The target is the ZPR1 zinc finger domain-containing protein from Thermoprotei.

Target sequence: MVLGITRLKYLGEDLIRCLDCGELSFKIVFYIYEAPLVGEVLIEHGYCTLCEFRRSDVSVINYGKPKTIKIKVKSVDDLKIIVIKSSSSSIEIPELGIEINPGIAAPGYITTVEGILERVLDVIPSDCELRKECLDEVNLIKKAMNGLVEFTLIIKDPLGRSAVIYEEGRNNVVIEEYVESQ

Starting binder, a 71-residue minibinder: NPRPGSRSRDPNDPLYIARRAARRYKLTSPELADFFAAVLLALNPDREDDPEVQEVIEELRRYRDELAAAQ

Here is the predicted structure of the unmutated complex.
Amino acid sequence: MVLGITRLKYLGEDLIRCLDCGELSFKIVFYIYEAPLVGEVLIEHGYCTLCEFRRSDVSVINYGKPKTIKIKVKSVDDLKIIVIKSSSSSIEIPELGIEINPGIAAPGYITTVEGILERVLDVIPSDCELRKECLDEVNLIKKAMNGLVEFTLIIKDPLGRSAVIYEEGRNNVVIEEYVESQ
Amino acid sequence: NPRPGSRSRDPNDPLYIARRAARRYKLTSPELADFFAAVLLALNPDREDDPEVQEVIEELRRYRDELAAAQ
Repeated sequence: MVLGITRLKYLGEDLIRCLDCGELSFKIVFYIYEAPLVGEVLIEHGYCTLCEFRRSDVSVINYGKPKTIKIKVKSVDDLKIIVIKSSSSSIEIPELGIEINPGIAAPGYITTVEGILERVLDVIPSDCELRKECLDEVNLIKKAMNGLVEFTLIIKDPLGRSAVIYEEGRNNVVIEEYVESQ
Repeated sequence: NPRPGSRSRDPNDPLYIARRAARRYKLTSPELADFFAAVLLALNPDREDDPEVQEVIEELRRYRDELAAAQ
């Protein structure tokens, strides 16, 4: 039985200042993996040797210019489209009122369209059930996760490090390159 | 809101992310299953012996084998 981990290559390490404690103690380990359909993927695992701060990133490399990726989600099958969201990208879902902007400590990850909605639900304020507008939003997102609401997932990546993996021949995914000044 | 008796759902925990991937990705090739396993291990280097990590790896391995047999 062959494990795909034999294709995972250690690339190097770096040591920088920790964003949480400020000491020169944040170690970043870099790996590269040649992934099907998307090419080289950079995987970063960062941890502080003095505190418990951790941060991870997943991104494609050598994919060129700034990108906007749009996925029109119309069915439960579209929710399964794979997303490599780099730490530099933002996400917008206008129909659901969702906006996720990169922060200084924002992680990158690999997930699905549904997984992005799930992450939004996981960060809902604890008092949401006491506010009708928030509860209505939660219910709308849950409907979207069940294929009952159509929406557009927009990933904007000024470094072009994000990607999606989907079957050739889909007509509901658009990838556009753009100029930063716009 | 984690379910009673369920594991943590920290959205920034690489294990949580990988478990969701293993159950929900539209994987179309054994190579994609191997890719997700590699990402899981690269993002959890101190947890190679963790039963939760190994459980996800085994789920991906079984799925990979199913895909290979179906072609």

All structures and mutation effects here come from computation, and none has been measured in an experiment.

## Variant 1: Y25W, K26N, F35V

Together, Y25W, K26N and F35V are computed to be strongly unfavorable. In the parent, loop residue Y25 rests on target I82, T111 and T112, while K26 forms salt bridges with target D77 and E167. F35, in binder helix 2, lies against target Y33, A35, V41, I84 and I110. The variant cannot be placed reliably on the target. Lost charge pairing, a bulkier ring at 25 or a smaller side chain at 35 could each be responsible.

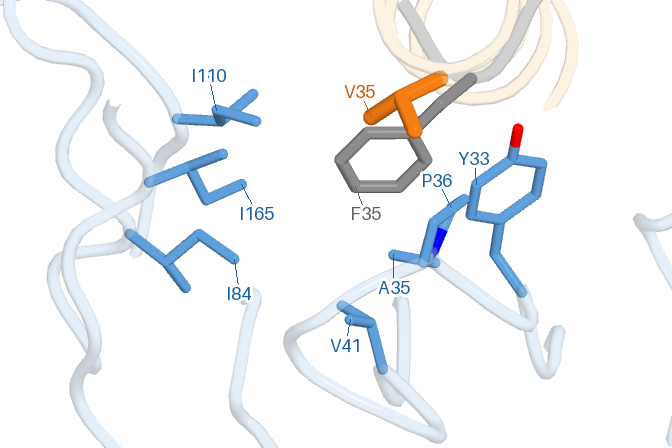
F35V, with the old side chain in gray, the new one in orange, and target residues including Y33, V41, I84 and I110 in blue. Only one of the repeated predictions is pictured each time, with dashes for its possible hydrogen bonds; only those that persist from model to model count as bonds in the text.

## Variant 2: N44G

N44G makes the binder more likely to bind, by the model, and this variant becomes the parent. Neither residue at this loop position keeps a steady contact with the target. Elsewhere, binder F35 gains a backbone hydrogen bond to target Y33 and packing on I165, and binder D46 hydrogen-bonds to target H45, although salt bridges to target D77 and D122 disappear. Glycine allows unusual backbone angles, so it may help the loop after helix 2 settle.

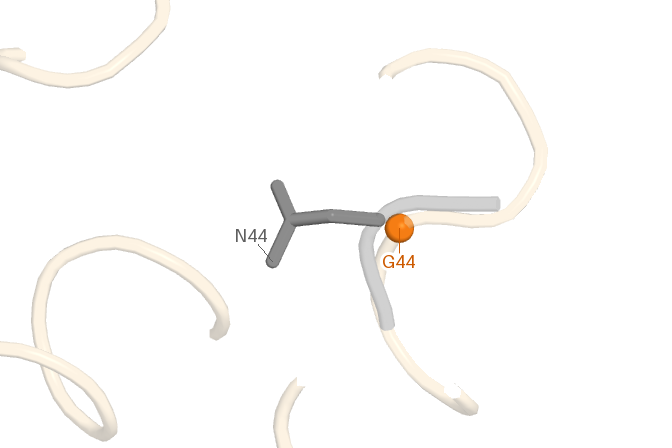
N44G, with no target residue near enough to be drawn.

## Variant 3: R20H, F35I, P45Q

With R20H, F35I and P45Q, the design is about as likely to bind as the parent, by the model, so the parent stays. In helix 1, histidine gives up R20's salt bridge and only grazes target E118. I35 keeps target Y33 and A35 but no longer reaches V41, I84, I110 or I165. The binder shifts, and loop residue Q45 packs on target Y31. New contacts may be offsetting the losses.

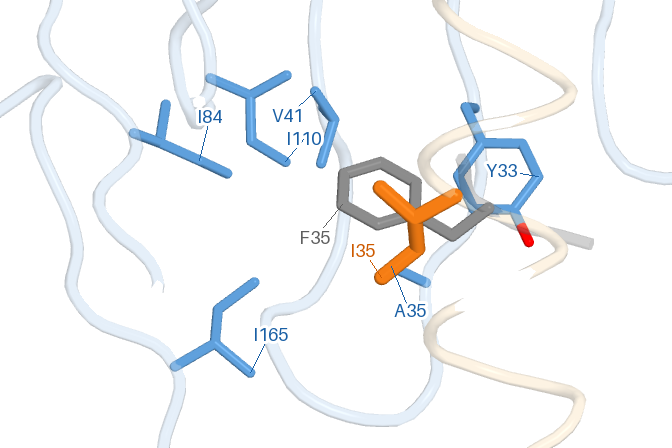
F35I beside target Y33, A35, V41, I84, I110 and I165.

## Variant 4: I17W, F35M, G44R

The combination of I17W, F35M and G44R is computed to be highly unfavorable and is dropped. No dependable complex emerges. Tryptophan may be too large where helix 1 residue I17 meets target Y109 and T111. Methionine trades F35's flat ring for a flexible chain, and arginine removes the loop's glycine, so the cause remains open.

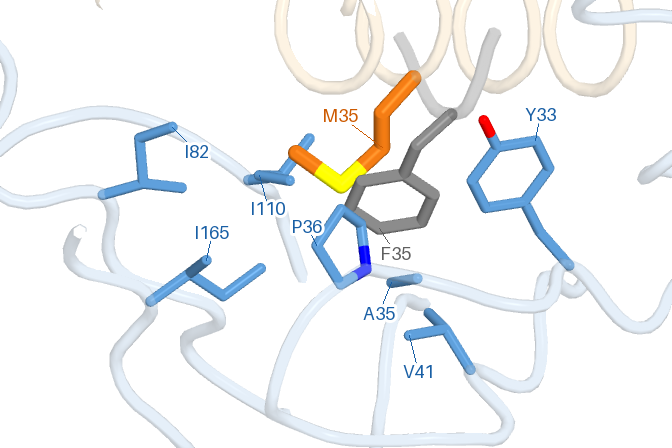
F35M among target residues including Y33, V41, I110 and I165.

## Variant 5: T28L, A38M, L41Q

T28L, A38M and L41Q leave the binder much less likely to bind, by the model, and are discarded. In the parent, loop residue T28 touches target E167. In helix 2, A38 fits against target L8 and Y33, and L41 just brushes L8. Methionine could crowd the space that alanine fills, but with no trustworthy placement of the variant, that is only a guess.

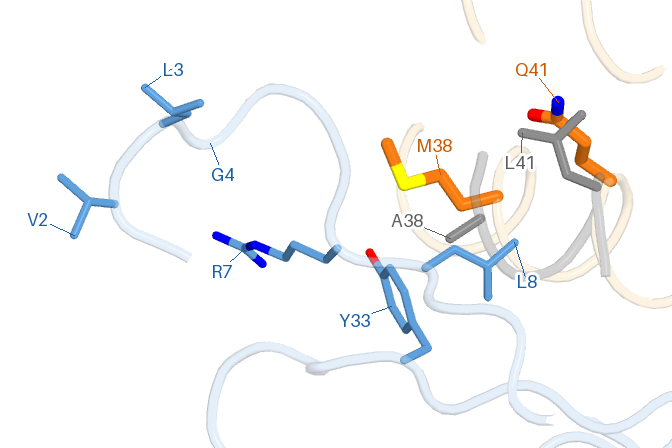
A38M and L41Q near target L3, G4, L8 and Y33.

## Variant 6: L43V, G44E, D46K

Combining L43V, G44E and D46K is computed to be very unfavorable, and the parent is kept. Its L43 ends helix 2 in light contact with target H45 and S56. Its D46 hydrogen-bonds to target H45, packs on Y47 and forms a salt bridge with R54. The variant's position is uncertain, but lysine would bring a positive charge toward that arginine. Losing the glycine or placing a beta-branched valine in the helix could also contribute.

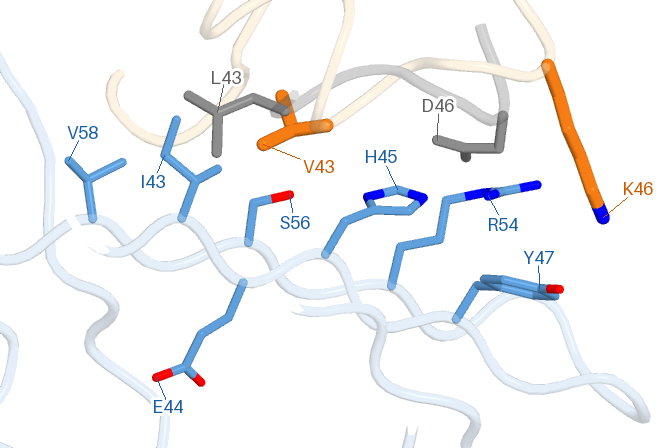
L43V and D46K beside target residues including H45, Y47, R54 and S56.

## Variant 7: L41E

L41E is computed to be favorable and is carried forward. Where leucine only skims target L8, glutamate packs against it. Binder P14 also gains contact with target P107 and Y109, and binder V39 with target I110, while a few other contacts lapse. Glutamate may suit this helix 2 position because its methylene groups can touch L8 while its charge stays in water.

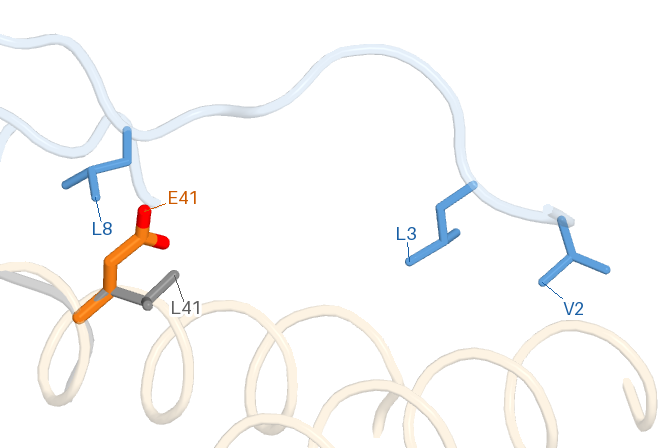
L41E next to target V2, L3 and L8.

## Variant 8: F35S

F35S alone makes the binder far less likely to bind, by the model, and is not kept. The parent's ring contacts target Y33, V41, I84, I110 and I165. With serine, no reliable binding arrangement is found. A small polar side chain probably leaves this hydrophobic patch uncovered, and because it is the only mutation, the loss can be assigned to position 35.

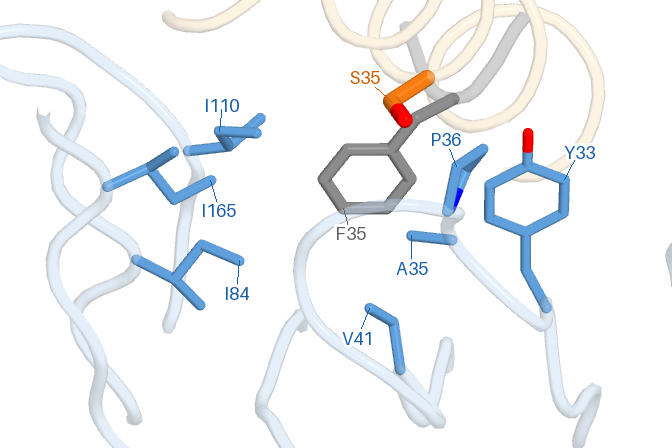
F35S with target residues including Y33, V41, I84, I110 and I165.

## Variant 9: P4D, Y25A, R61L

P4D, Y25A and R61L together are computed to be favorable, giving a new parent. Y25 packs on target K80, T112 and E114 and hydrogen-bonds to E114, whereas alanine simply sits on target I82. Binder R20 gains a salt bridge to E114, perhaps because the ring is out of the way. Loop position 4 has no steady contact before or after, and L61 in helix 3 gains only a light touch on target L3 and I5. No single mutation can be credited.

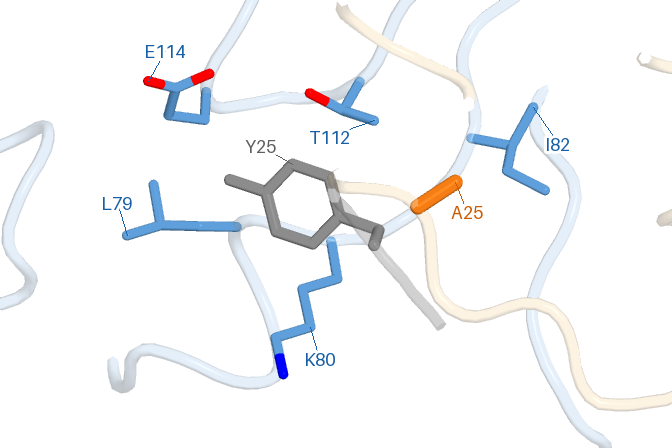
Y25A near target K80, I82, T112 and E114.

## Variant 10: F35L

F35L is computed to be roughly neutral, so phenylalanine stays. Leucine keeps the backbone hydrogen bond to target Y33 and the packing on Y33 and I110, but loses A35, V41, I84 and I165. Neighboring binder D34 gains contacts with target T6, R7 and Y33. Set beside serine, this suggests that hydrophobic bulk matters here and that the ring itself is replaceable.

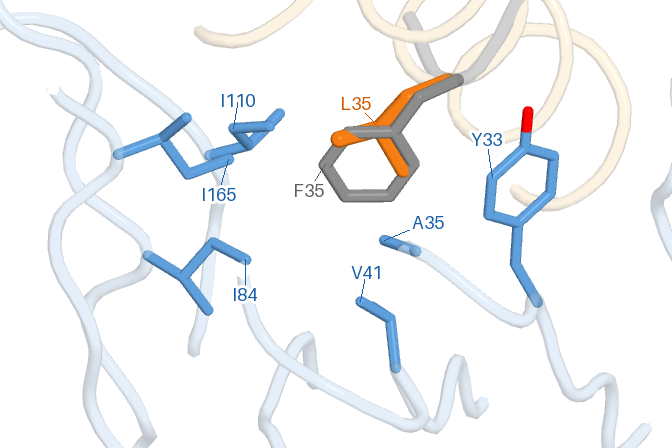
F35L beside target Y33, A35, V41, I84, I110 and I165.

## Variant 11: D46E

After D46E, the binder is no more or less likely to bind, by the model, and the parent stands. In this parent, D46 only packs on target Y47. The longer glutamate adds a hydrogen bond to target H45 and a salt bridge to R54, but binder K26 loses its packing on target D77 and its backbone hydrogen bond with K80. The local gain may be canceled by those losses.

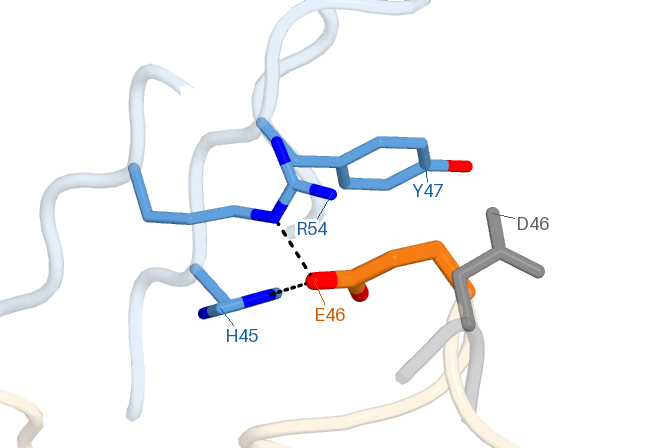
D46E with target H45, Y47 and R54.

## Variant 12: N12Q, R20L, L61K

N12Q, R20L and L61K are computed to make little difference and are not adopted. Loop residue Q12 hydrogen-bonds to target R119 just as asparagine does. L20 gives up the salt bridge to target E114 and only grazes E118, while K61 has no steady contact. Binder R24 picks up a salt bridge to E118, which may compensate for the missing arginine.

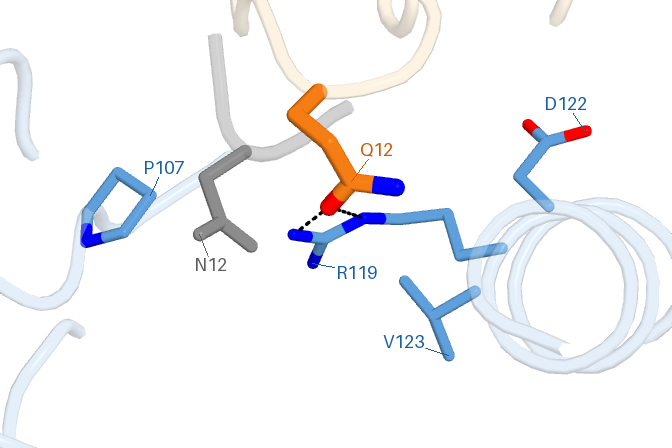
N12Q near target P107, R119, D122 and V123.

## Variant 13: A25R, R47K, Q54E

The set A25R, R47K and Q54E is computed to be strongly unfavorable and is rejected. R25 packs on target T112 in place of I82, and binder R20 loses E114 and E118 while pairing with target D122. Loop residue K47 avoids R47's close approach to the like-charged target R54, and helix 3 position 54 has no steady contact either way. The long arginine at 25 may disturb its neighbors, though it is not tested alone.

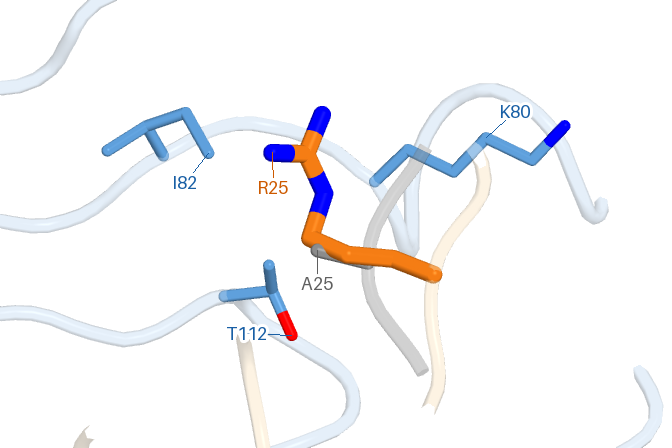
A25R, with the old binder laid onto the new pose, near target K80, I82 and T112.

## Variant 14: K26Y

K26Y leaves the design about equally likely to bind, by the model, and lysine is retained. K26 forms salt bridges with target D77 and E167 and a backbone hydrogen bond with K80, but it also lies near the positive R170. Tyrosine packs on D77 and K80 and hydrogen-bonds to D77. These contacts, with relief from repulsion, may balance what is lost.

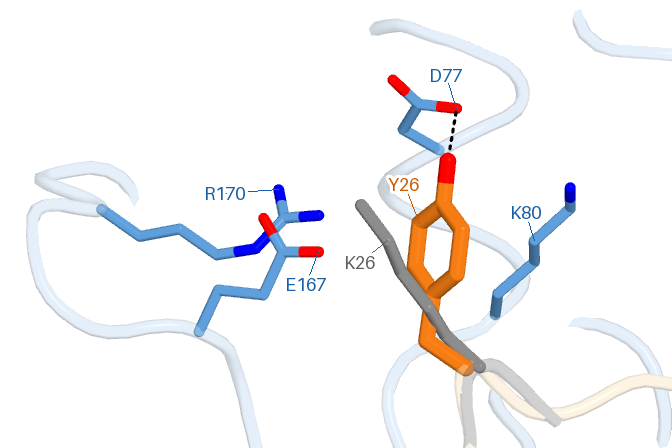
K26Y among target D77, K80, E167 and R170.

## Variant 15: R20Q, E31L, A42M

With R20Q, E31L and A42M, the binder is less likely to bind, by the model, so the parent remains. In helix 2, L31 still touches target P36, and M42 meets the same target residues as alanine: L8, Y31 and I43. Q20 has no steady contact, and binder R24 moves from target E114 to E118. Earlier variants tolerate losing R20, so crowding by methionine is a plausible factor, but the contacts do not settle it.

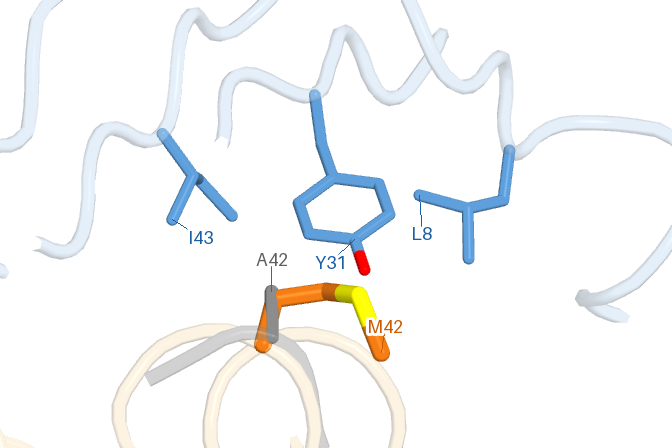
A42M against target L8, Y31 and I43.

## Variant 16: F36Q

F36Q is computed to be highly unfavorable and is not carried forward. In helix 2, F36 packs on target I82 and I110, and with glutamine the binder has no credible placement. A polar amide is probably a poor partner for these isoleucines, which offer no side-chain hydrogen bonds.

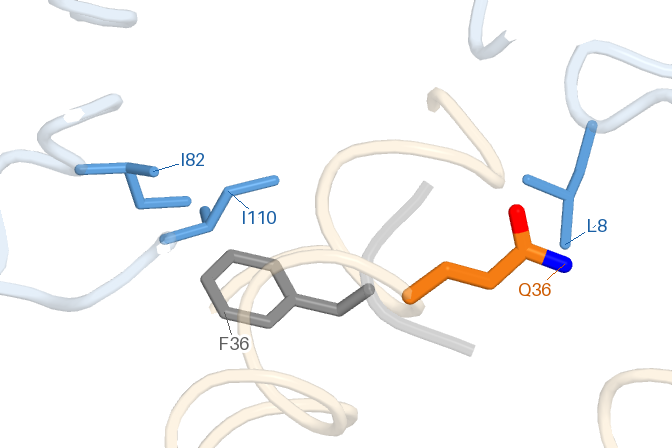
F36Q near target L8, I82 and I110.

## What the target wants

The best design is variant 9, which carries P4D, Y25A, L41E, N44G and R61L and is far more likely to bind than the starting design, by the model.

Final sequence: NPRDGSRSRDPNDPLYIARRAARRAKLTSPELADFFAAVLEALGPDREDDPEVQEVIEELLRYRDELAAAQ

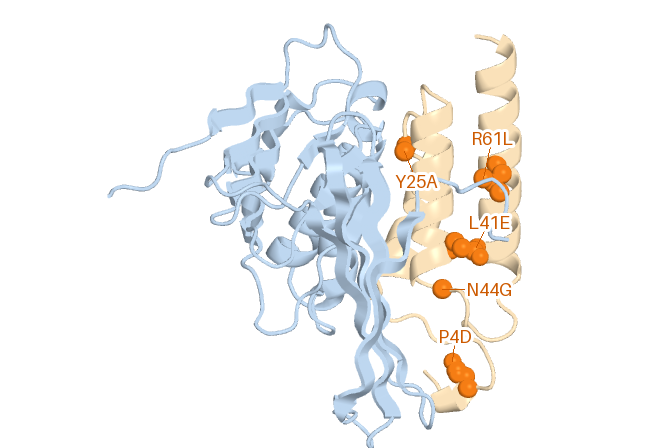
The final complex, with the target in pale blue, the binder in pale orange and the side chains that differ from the start as orange spheres.

The predictions favor a hydrophobic face on binder helix 2 laid against the target's strands. Position 35 needs a sizable nonpolar side chain, phenylalanine or leucine, facing target Y33 and I110, and position 36 favors phenylalanine against target I82 and I110. Binder L32, V39 and L43 extend this face. Glycine is favored at 44 and glutamate at 41. Alanine looks safest at 25, 38 and 42, although the evidence there comes from combined mutations.

The polar contacts appear more forgiving. Binder R20 and R24 pair with target E114, K26 with D77 and E167, and N12 with R119, yet variants replacing N12, R20 or K26 can hold level, and an added salt bridge from position 46 brings no net gain. The clearest thing to avoid is a polar replacement such as F35S or F36Q. With less certainty, the predictions also disfavor bulkier residues at 17, 25, 38 and 42, and a lysine at 46 facing target R54.